# Substitutions in a helical minibinder against a DUF4232 protein

A proline sits in a loop of small residues on the target, a DUF4232 domain-containing protein, offering its rigid ring as a packing surface. The site also takes in strands bearing acidic side chains and several other loops. Our binder has 69 residues and meets this surface with two helices.

Target sequence: MRAIPLTVTALAAALLLTACNGGGSKSGGGSSSSACEIGGVSLQIGSASVAPGAGDTGEIPVSMTNQSAPCTLDDFANVVLGAGGTEAKVPVLKGAKAQKLRLAKGDSATFTISYVRGKAGDKTSLDAKTVKITLPGTATSRSFPWSYGPVAGQGSGPNASVSAFQQAGD

Starting binder: HLSPEEQEMMRQMRIKMLRRMARRILMMAQMMAEMMARNGASPEARMMYRMMTAMYRYLTLETEREQAQ

This is the structural model for those sequences.
Amino acid sequence: MRAIPLTVTALAAALLLTACNGGGSKSGGGSSSSACEIGGVSLQIGSASVAPGAGDTGEIPVSMTNQSAPCTLDDFANVVLGAGGTEAKVPVLKGAKAQKLRLAKGDSATFTISYVRGKAGDKTSLDAKTVKITLPGTATSRSFPWSYGPVAGQGSGPNASVSAFQQAGD
Amino acid sequence: HLSPEEQEMMRQMRIKMLRRMARRILMMAQMMAEMMARNGASPEARMMYRMMTAMYRYLTLETEREQAQ
């Protein structure tokens, strides 16, 4: 029987036991119900489906990975488009329902910004240059450039929407 | 004869399938949008792209409805 190689890795156990002994009052695996803070996550815009022409829909995925203690996402992200001193809040996708997510360190979640491309030079279109994202239940935001074209208007706001967070993976 | 536990398992399987389908549709829409940006958008390509983005939105909403019960 040549197919029985045993690999034993024991290098980190002693350090972990020392840390656990020193912190004997840690509650249930450090589970926290605190909101995910933007400073404790990796937040990025993924590969976008940029709307090809006016009237088409684009899909802008936003991914985050929790790099800190366990945290929660409860409700929708707040998304604001910026255009030369004008700000426009992106509404929640009609019919969307948020699910509270618990993210351990290293867990990821994604939501999507959907938009309808406006016609360049149209006064009803928002010439968006930035997008500002705030995680639910928090006050601090992170801004990204908006390179996906103008956003069509819909009434007094942008023709765009924010979906609920979905845990990535599987 | 499905037990409550089996019913919940089937619901979770439906959610997982919906998420998988939505990811695949979004990837295809992304590739098509990139192709159209490089090569121009034929009417047929634009129609297919619109169907993909509509399907993505449908799957996203359906997943959220299943999750919320």

Every structure and binding outcome described here is computed rather than measured.

## Q30M

Binder Gln30, in helix 1, lies against target Ser47, Ala48 and Ser49 and hydrogen-bonds to the Ser47 backbone. Status of Q30M: predicted affinity falls far below that of the starting design. No reliable pose emerges, plausibly because methionine matches glutamine's length but cannot donate a hydrogen bond.

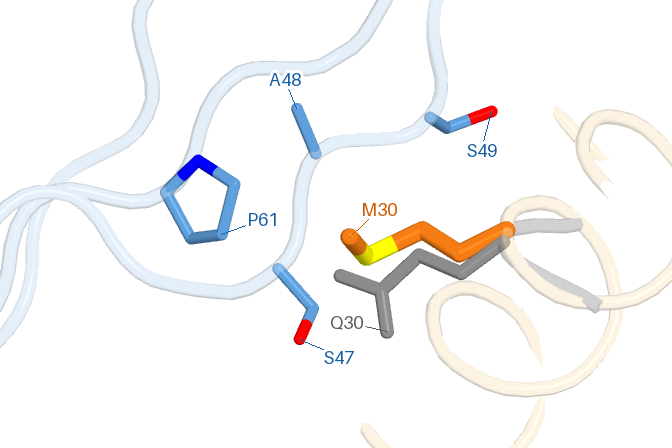
Q30M laid onto the earlier pose, with the old side chain gray, the new one orange, and target Ser47, Ala48, Ser49 and Pro61 blue. Dashes in these pictures mark polar contacts in a single prediction; the discussion ignores those that don't recur across predictions.

## R46M

Binder Arg46, in helix 2, forms a salt bridge with target Asp56. Predicted binding by the R46M variant trails far behind the start. The binder cannot be placed confidently, and the lost charge pair is the likely cause.

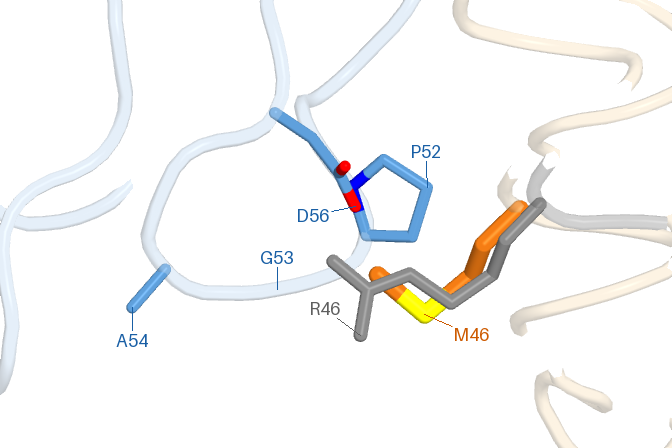
R46M laid onto the earlier pose, near target Pro52, Gly53, Ala54 and Asp56.

## R46I

R46I replaces the same partner of target Asp56 with a branched hydrophobic residue. This variant is expected to bind far worse than the start. Again no convincing pose appears, suggesting that hydrophobic bulk cannot stand in for the charge.

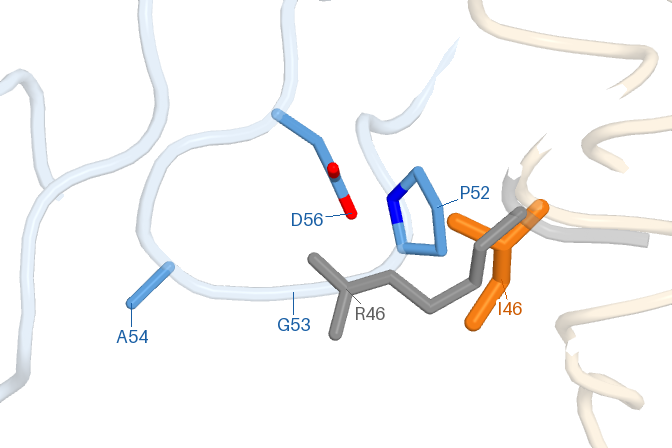
R46I near target Pro52, Gly53, Ala54 and Asp56.

## T53A/E64Q

Binder Thr53 rests on target Thr57, while binder Glu64 contacts target Ala96 and Ala164 and hydrogen-bonds to the backbones of Lys97 and Ala164. Status of T53A/E64Q: computed affinity is diminished, so the start remains the best design so far. The pose is uncertain. Reduced packing or weaker hydrogen bonding could be responsible, but the two substitutions cannot be separated.

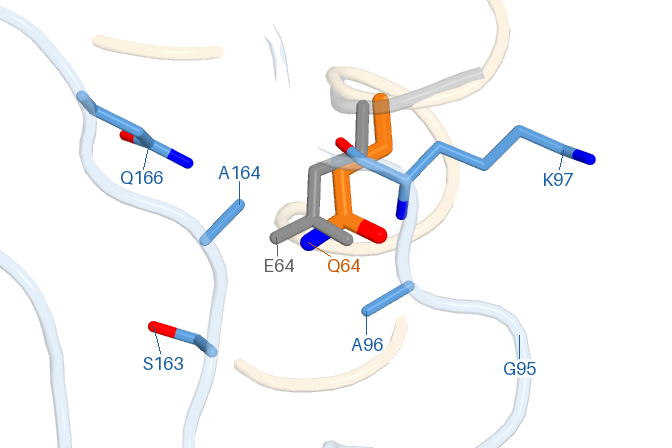
E64Q laid onto the earlier pose, near target Ala96, Lys97 and Ala164.

## T60I

Binder Thr60, in helix 2, only grazes target Ser163 and Gln166. Predicted binding by the T60I variant surpasses that of the start, and the substitution is carried forward. Ile60 makes a backbone hydrogen bond to target Gln166. Its side chain cannot form such bonds, so it may help indirectly, by stabilizing or reseating the helix.

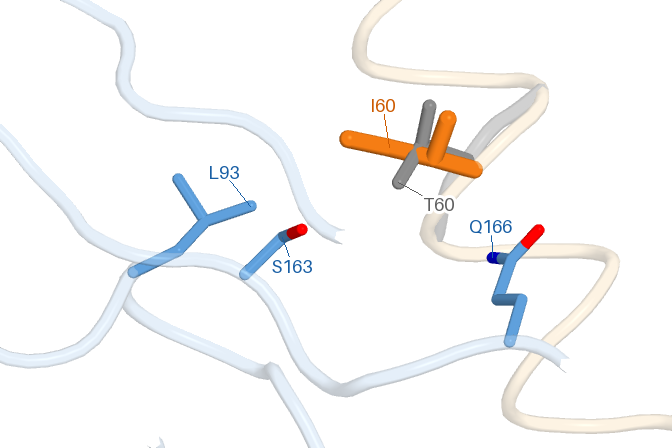
T60I near target Leu93, Ser163 and Gln166, with the old binder laid onto the new pose.

## I25V/A29K

In binder helix 1, Ile25 has no consistent target contact and Ala29 just brushes target Ser49. The I25V/A29K variant is modelled to bind better, and both substitutions join T60I.

Val25 stays out of contact, while Lys29 hydrogen-bonds to the target's Thr57 backbone and lies along Glu59, forming a salt bridge. Binder Arg57 loses its own bridge to Glu59, and binder Ala33 gains contact with target Pro52. Lysine's fit along the strand may explain the gain, although neither substitution is tested alone.

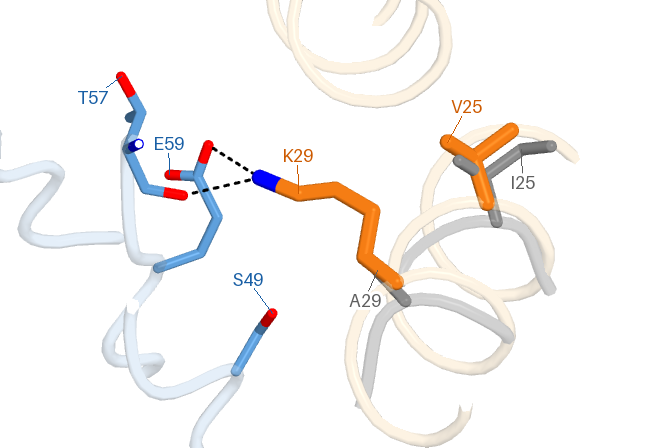
I25V/A29K with target Ser49, Thr57 and Glu59.

## R65K

Binder Arg65, in helix 2, makes no lasting contact with the target. Status of R65K: predicted affinity is retained. Lys65 touches target Lys97, apparently to little effect, and is not adopted.

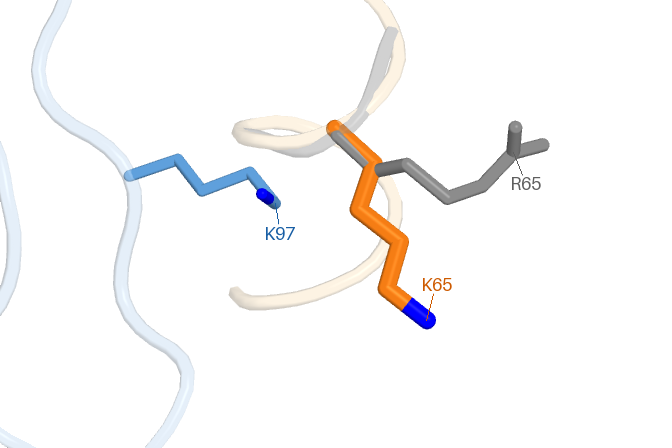
R65K beside target Lys97.

## Q30L

Q30L removes the binder amide that bonds to the target's Ser47 backbone, beside Ala48 and Ser49. Computed binding falls far short of the best design so far. Leucine, like methionine, yields no trustworthy pose, strengthening the inference that this hydrogen bond matters.

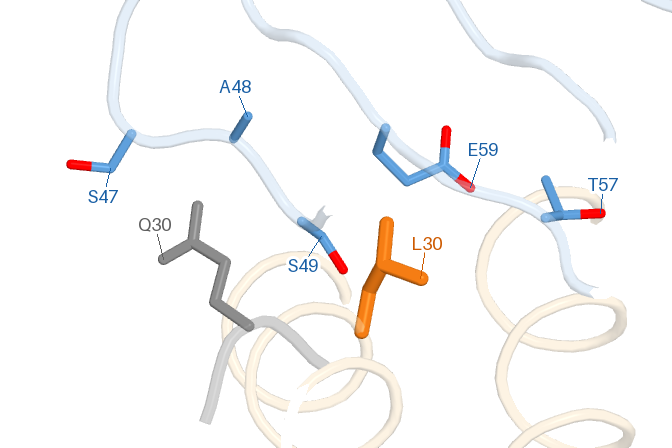
Q30L laid onto the earlier pose, near target Ser47, Ala48 and Ser49.

## V25I/K29R

V25I/K29R restores isoleucine at a noncontacting position and replaces the binder lysine that engages target Thr57 and Glu59. This variant is predicted to bind far worse.

Arg29 keeps the Glu59 salt bridge but hydrogen-bonds to target Ser49 instead of Thr57. The pose shifts, separating binder Leu26 from target Pro61 and binder Gln30 from target Ser47. Since Ile25 remains out of contact, arginine's broader tip is the likelier cause, though this is not isolated.

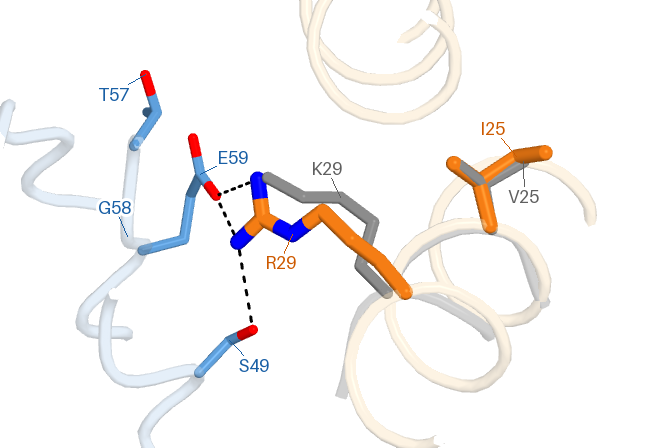
V25I/K29R with target Ser49, Thr57 and Glu59, the old binder laid onto the new pose.

## T63S

Binder Thr63, in helix 2, leans against target Gln166. Status of T63S: modelled affinity is diminished. Ser63 hydrogen-bonds to Gln166, and binder Arg19 trades a bond to the target's Gln167 backbone for contact with Gln166. Binder Lys16 and Leu26 lose target Asp170 and Pro61, respectively. Threonine's methyl group may help seat the binder.

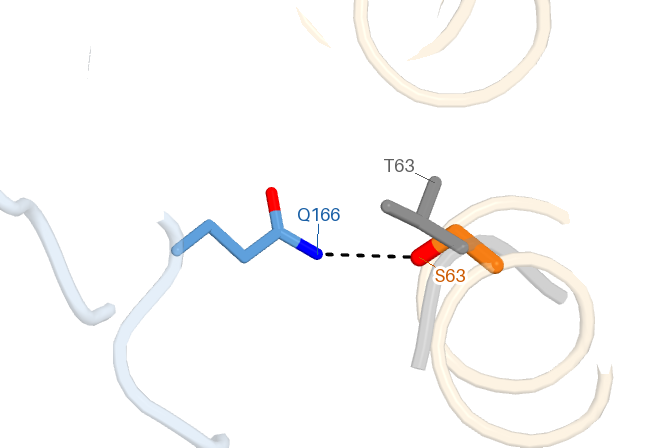
T63S beside target Gln166.

## Q67H

Near the binder's C-terminus, Gln67 skims target Gln99, Phe165, Gln166 and Gln167. Predicted binding by the Q67H variant resembles that of the best design so far, which stays unchanged. His67 rests on Gln99 and hydrogen-bonds to it and Gln166, perhaps merely replacing bonds to water.

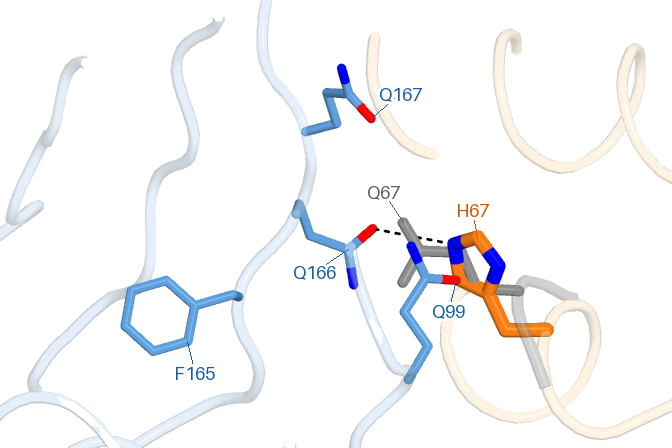
Q67H with target Gln99, Phe165, Gln166 and Gln167.

## A54P

The binder's Ala54, in helix 2, has no persistent target contact. The A54P variant is expected to bind better and becomes the best design so far.

Pro54 has no steady contact either. However, binder Arg46 gains a hydrogen bond to the backbone of the target's Ala54, and binder Ala33 moves from target Pro52 to Ser49. Proline often bends helices and may adjust the fit here, but its own contacts offer no explanation.

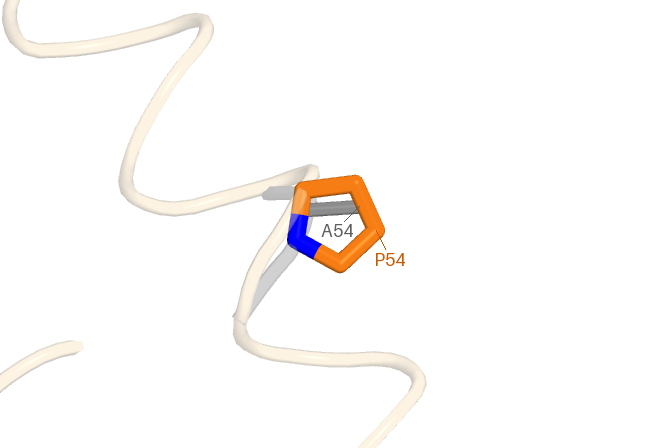
A54P, with no target residue close enough to draw.

## Y49F

Binder Tyr49, in helix 2, packs against target Pro52 and hydrogen-bonds to target Ser49 and the Thr57 backbone. Status of Y49F: computed affinity is retained, and tyrosine stays. Phe49 keeps only the Pro52 contact, suggesting that the hydroxyl adds little.

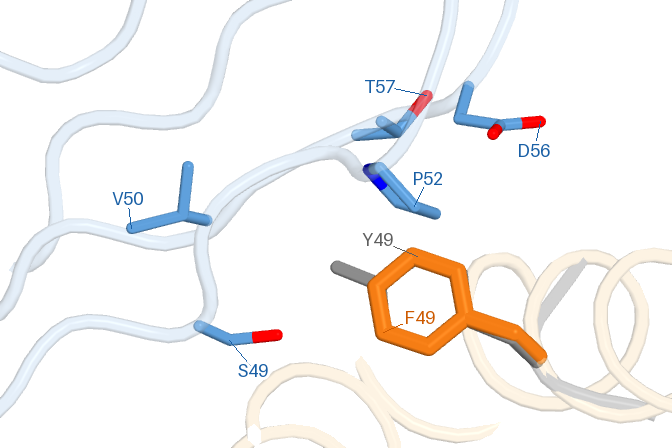
Y49F near target Ser49, Pro52 and Thr57, with the old binder laid onto the new pose.

## Y49L

Y49L removes both that hydroxyl and the aromatic ring facing target Pro52. Predicted binding trails the best design so far by a wide margin.

Leu49 touches target Pro52 and Asp56. Binder Ala33 returns from Ser49 to Pro52, and binder Arg46 loses its bond to target Ala54. Given that phenylalanine is tolerated, a flat ring against the proline seems to be what counts.

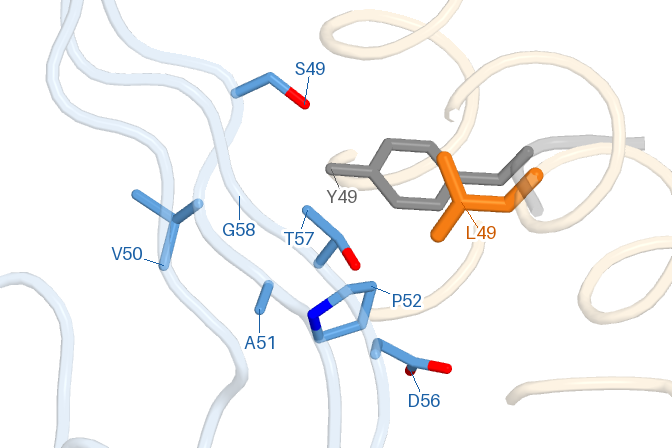
Y49L with target Ser49, Pro52, Asp56 and Thr57.

## A33Q/L61Y

Binder Ala33 contacts target Ser49, and binder Leu61 nestles against target Leu93, Gly95 and Ala96. With both enlarged, the A33Q/L61Y variant is modelled to bind far worse.

Gln33 reaches target Val50 and Ala51, bonding to the latter's backbone. Tyr61, however, finds no stable contact, and binder Gln30 loses target Ser47 and Ala48. Either new side chain may be too bulky.

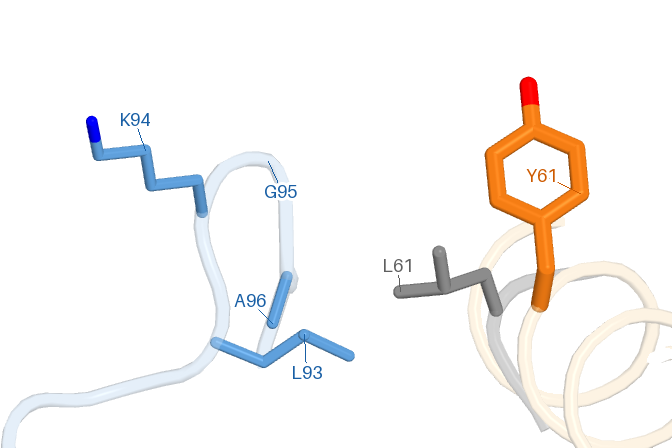
L61Y with target Leu93, Lys94, Gly95 and Ala96.

## K29M

Binder Lys29 bonds to the target's Thr57 backbone and meets Glu59 through both packing and charge. Status of K29M: predicted affinity is retained, and lysine stays.

Met29 still lies against Glu59 and makes a backbone hydrogen bond to target Ser49, while binder Ile60 regains a backbone bond to target Gln166 that had lapsed. Considering alanine and arginine too, a long, slender side chain may matter more here than charge.

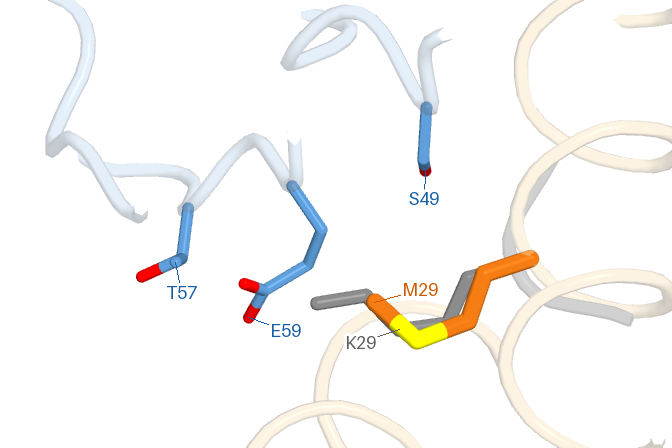
K29M with target Ser49, Thr57 and Glu59.

## R23E/E64K

Binder Arg23, in helix 1, contacts target Asp170. Binder Glu64 sits against target Ala96, Lys97 and Ala164, bonding to the backbones of the last two. Predicted binding by the R23E/E64K variant trails far behind the best design so far.

No dependable pose results. Glu23 may repel Asp170, and lysine's side chain cannot accept hydrogen bonds as glutamate does, so either reversal could be responsible.

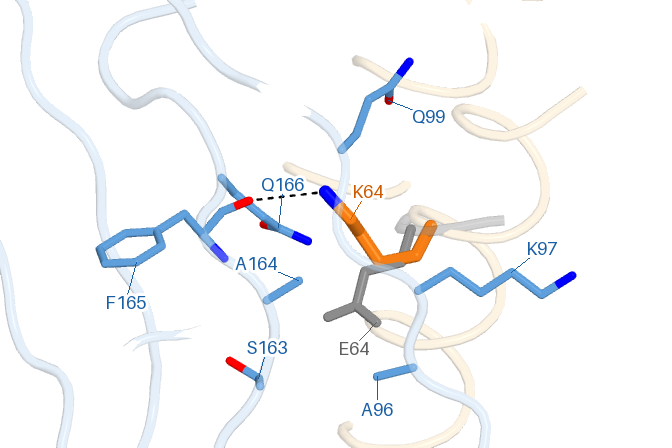
E64K with target Ala96, Lys97, Gln99 and Ala164.

## The final design

The overall best design carries I25V/A29K/A54P/T60I. It has a confidently modelled interface and is predicted to bind far better than the start.

Final binder: HLSPEEQEMMRQMRIKMLRRMARRVLMMKQMMAEMMARNGASPEARMMYRMMTPMYRYLILETEREQAQ

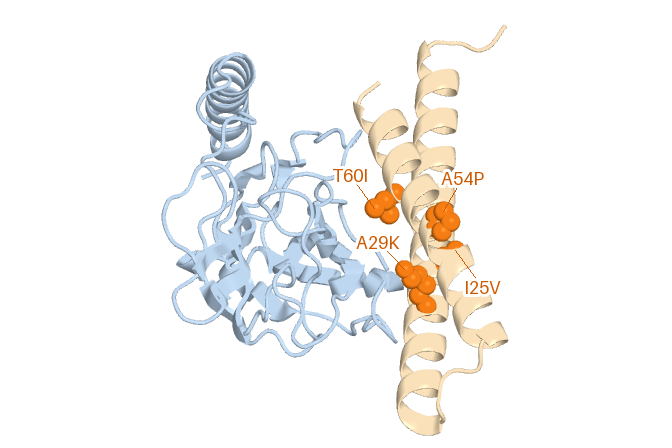
The final complex, with the target pale blue, the binder pale orange and the side chains that differ from the start as orange spheres.

## What this target wants from a binder

The predictions most clearly favor three binder features: glutamine at 30 for the target's Ser47 backbone, arginine at 46 for target Asp56, and an aromatic ring at 49 for target Pro52. They also favor isoleucine over threonine at 60, threonine over serine at 63, and proline over alanine at 54. Lysine or methionine suits position 29, against target Glu59.

Paired substitutions give more tentative support for keeping binder Ala33 small, Leu61 against target Leu93, Glu64 on the target's Lys97 and Ala164 backbones, and Arg23 near target Asp170.

The predictions disfavor hydrophobic replacements at 30 or 46, leucine at 49, and the combinations V25I/K29R, T53A/E64Q, A33Q/L61Y and R23E/E64K. A new hydrogen bond is no guarantee of better predicted binding, especially when established contacts are lost along with it.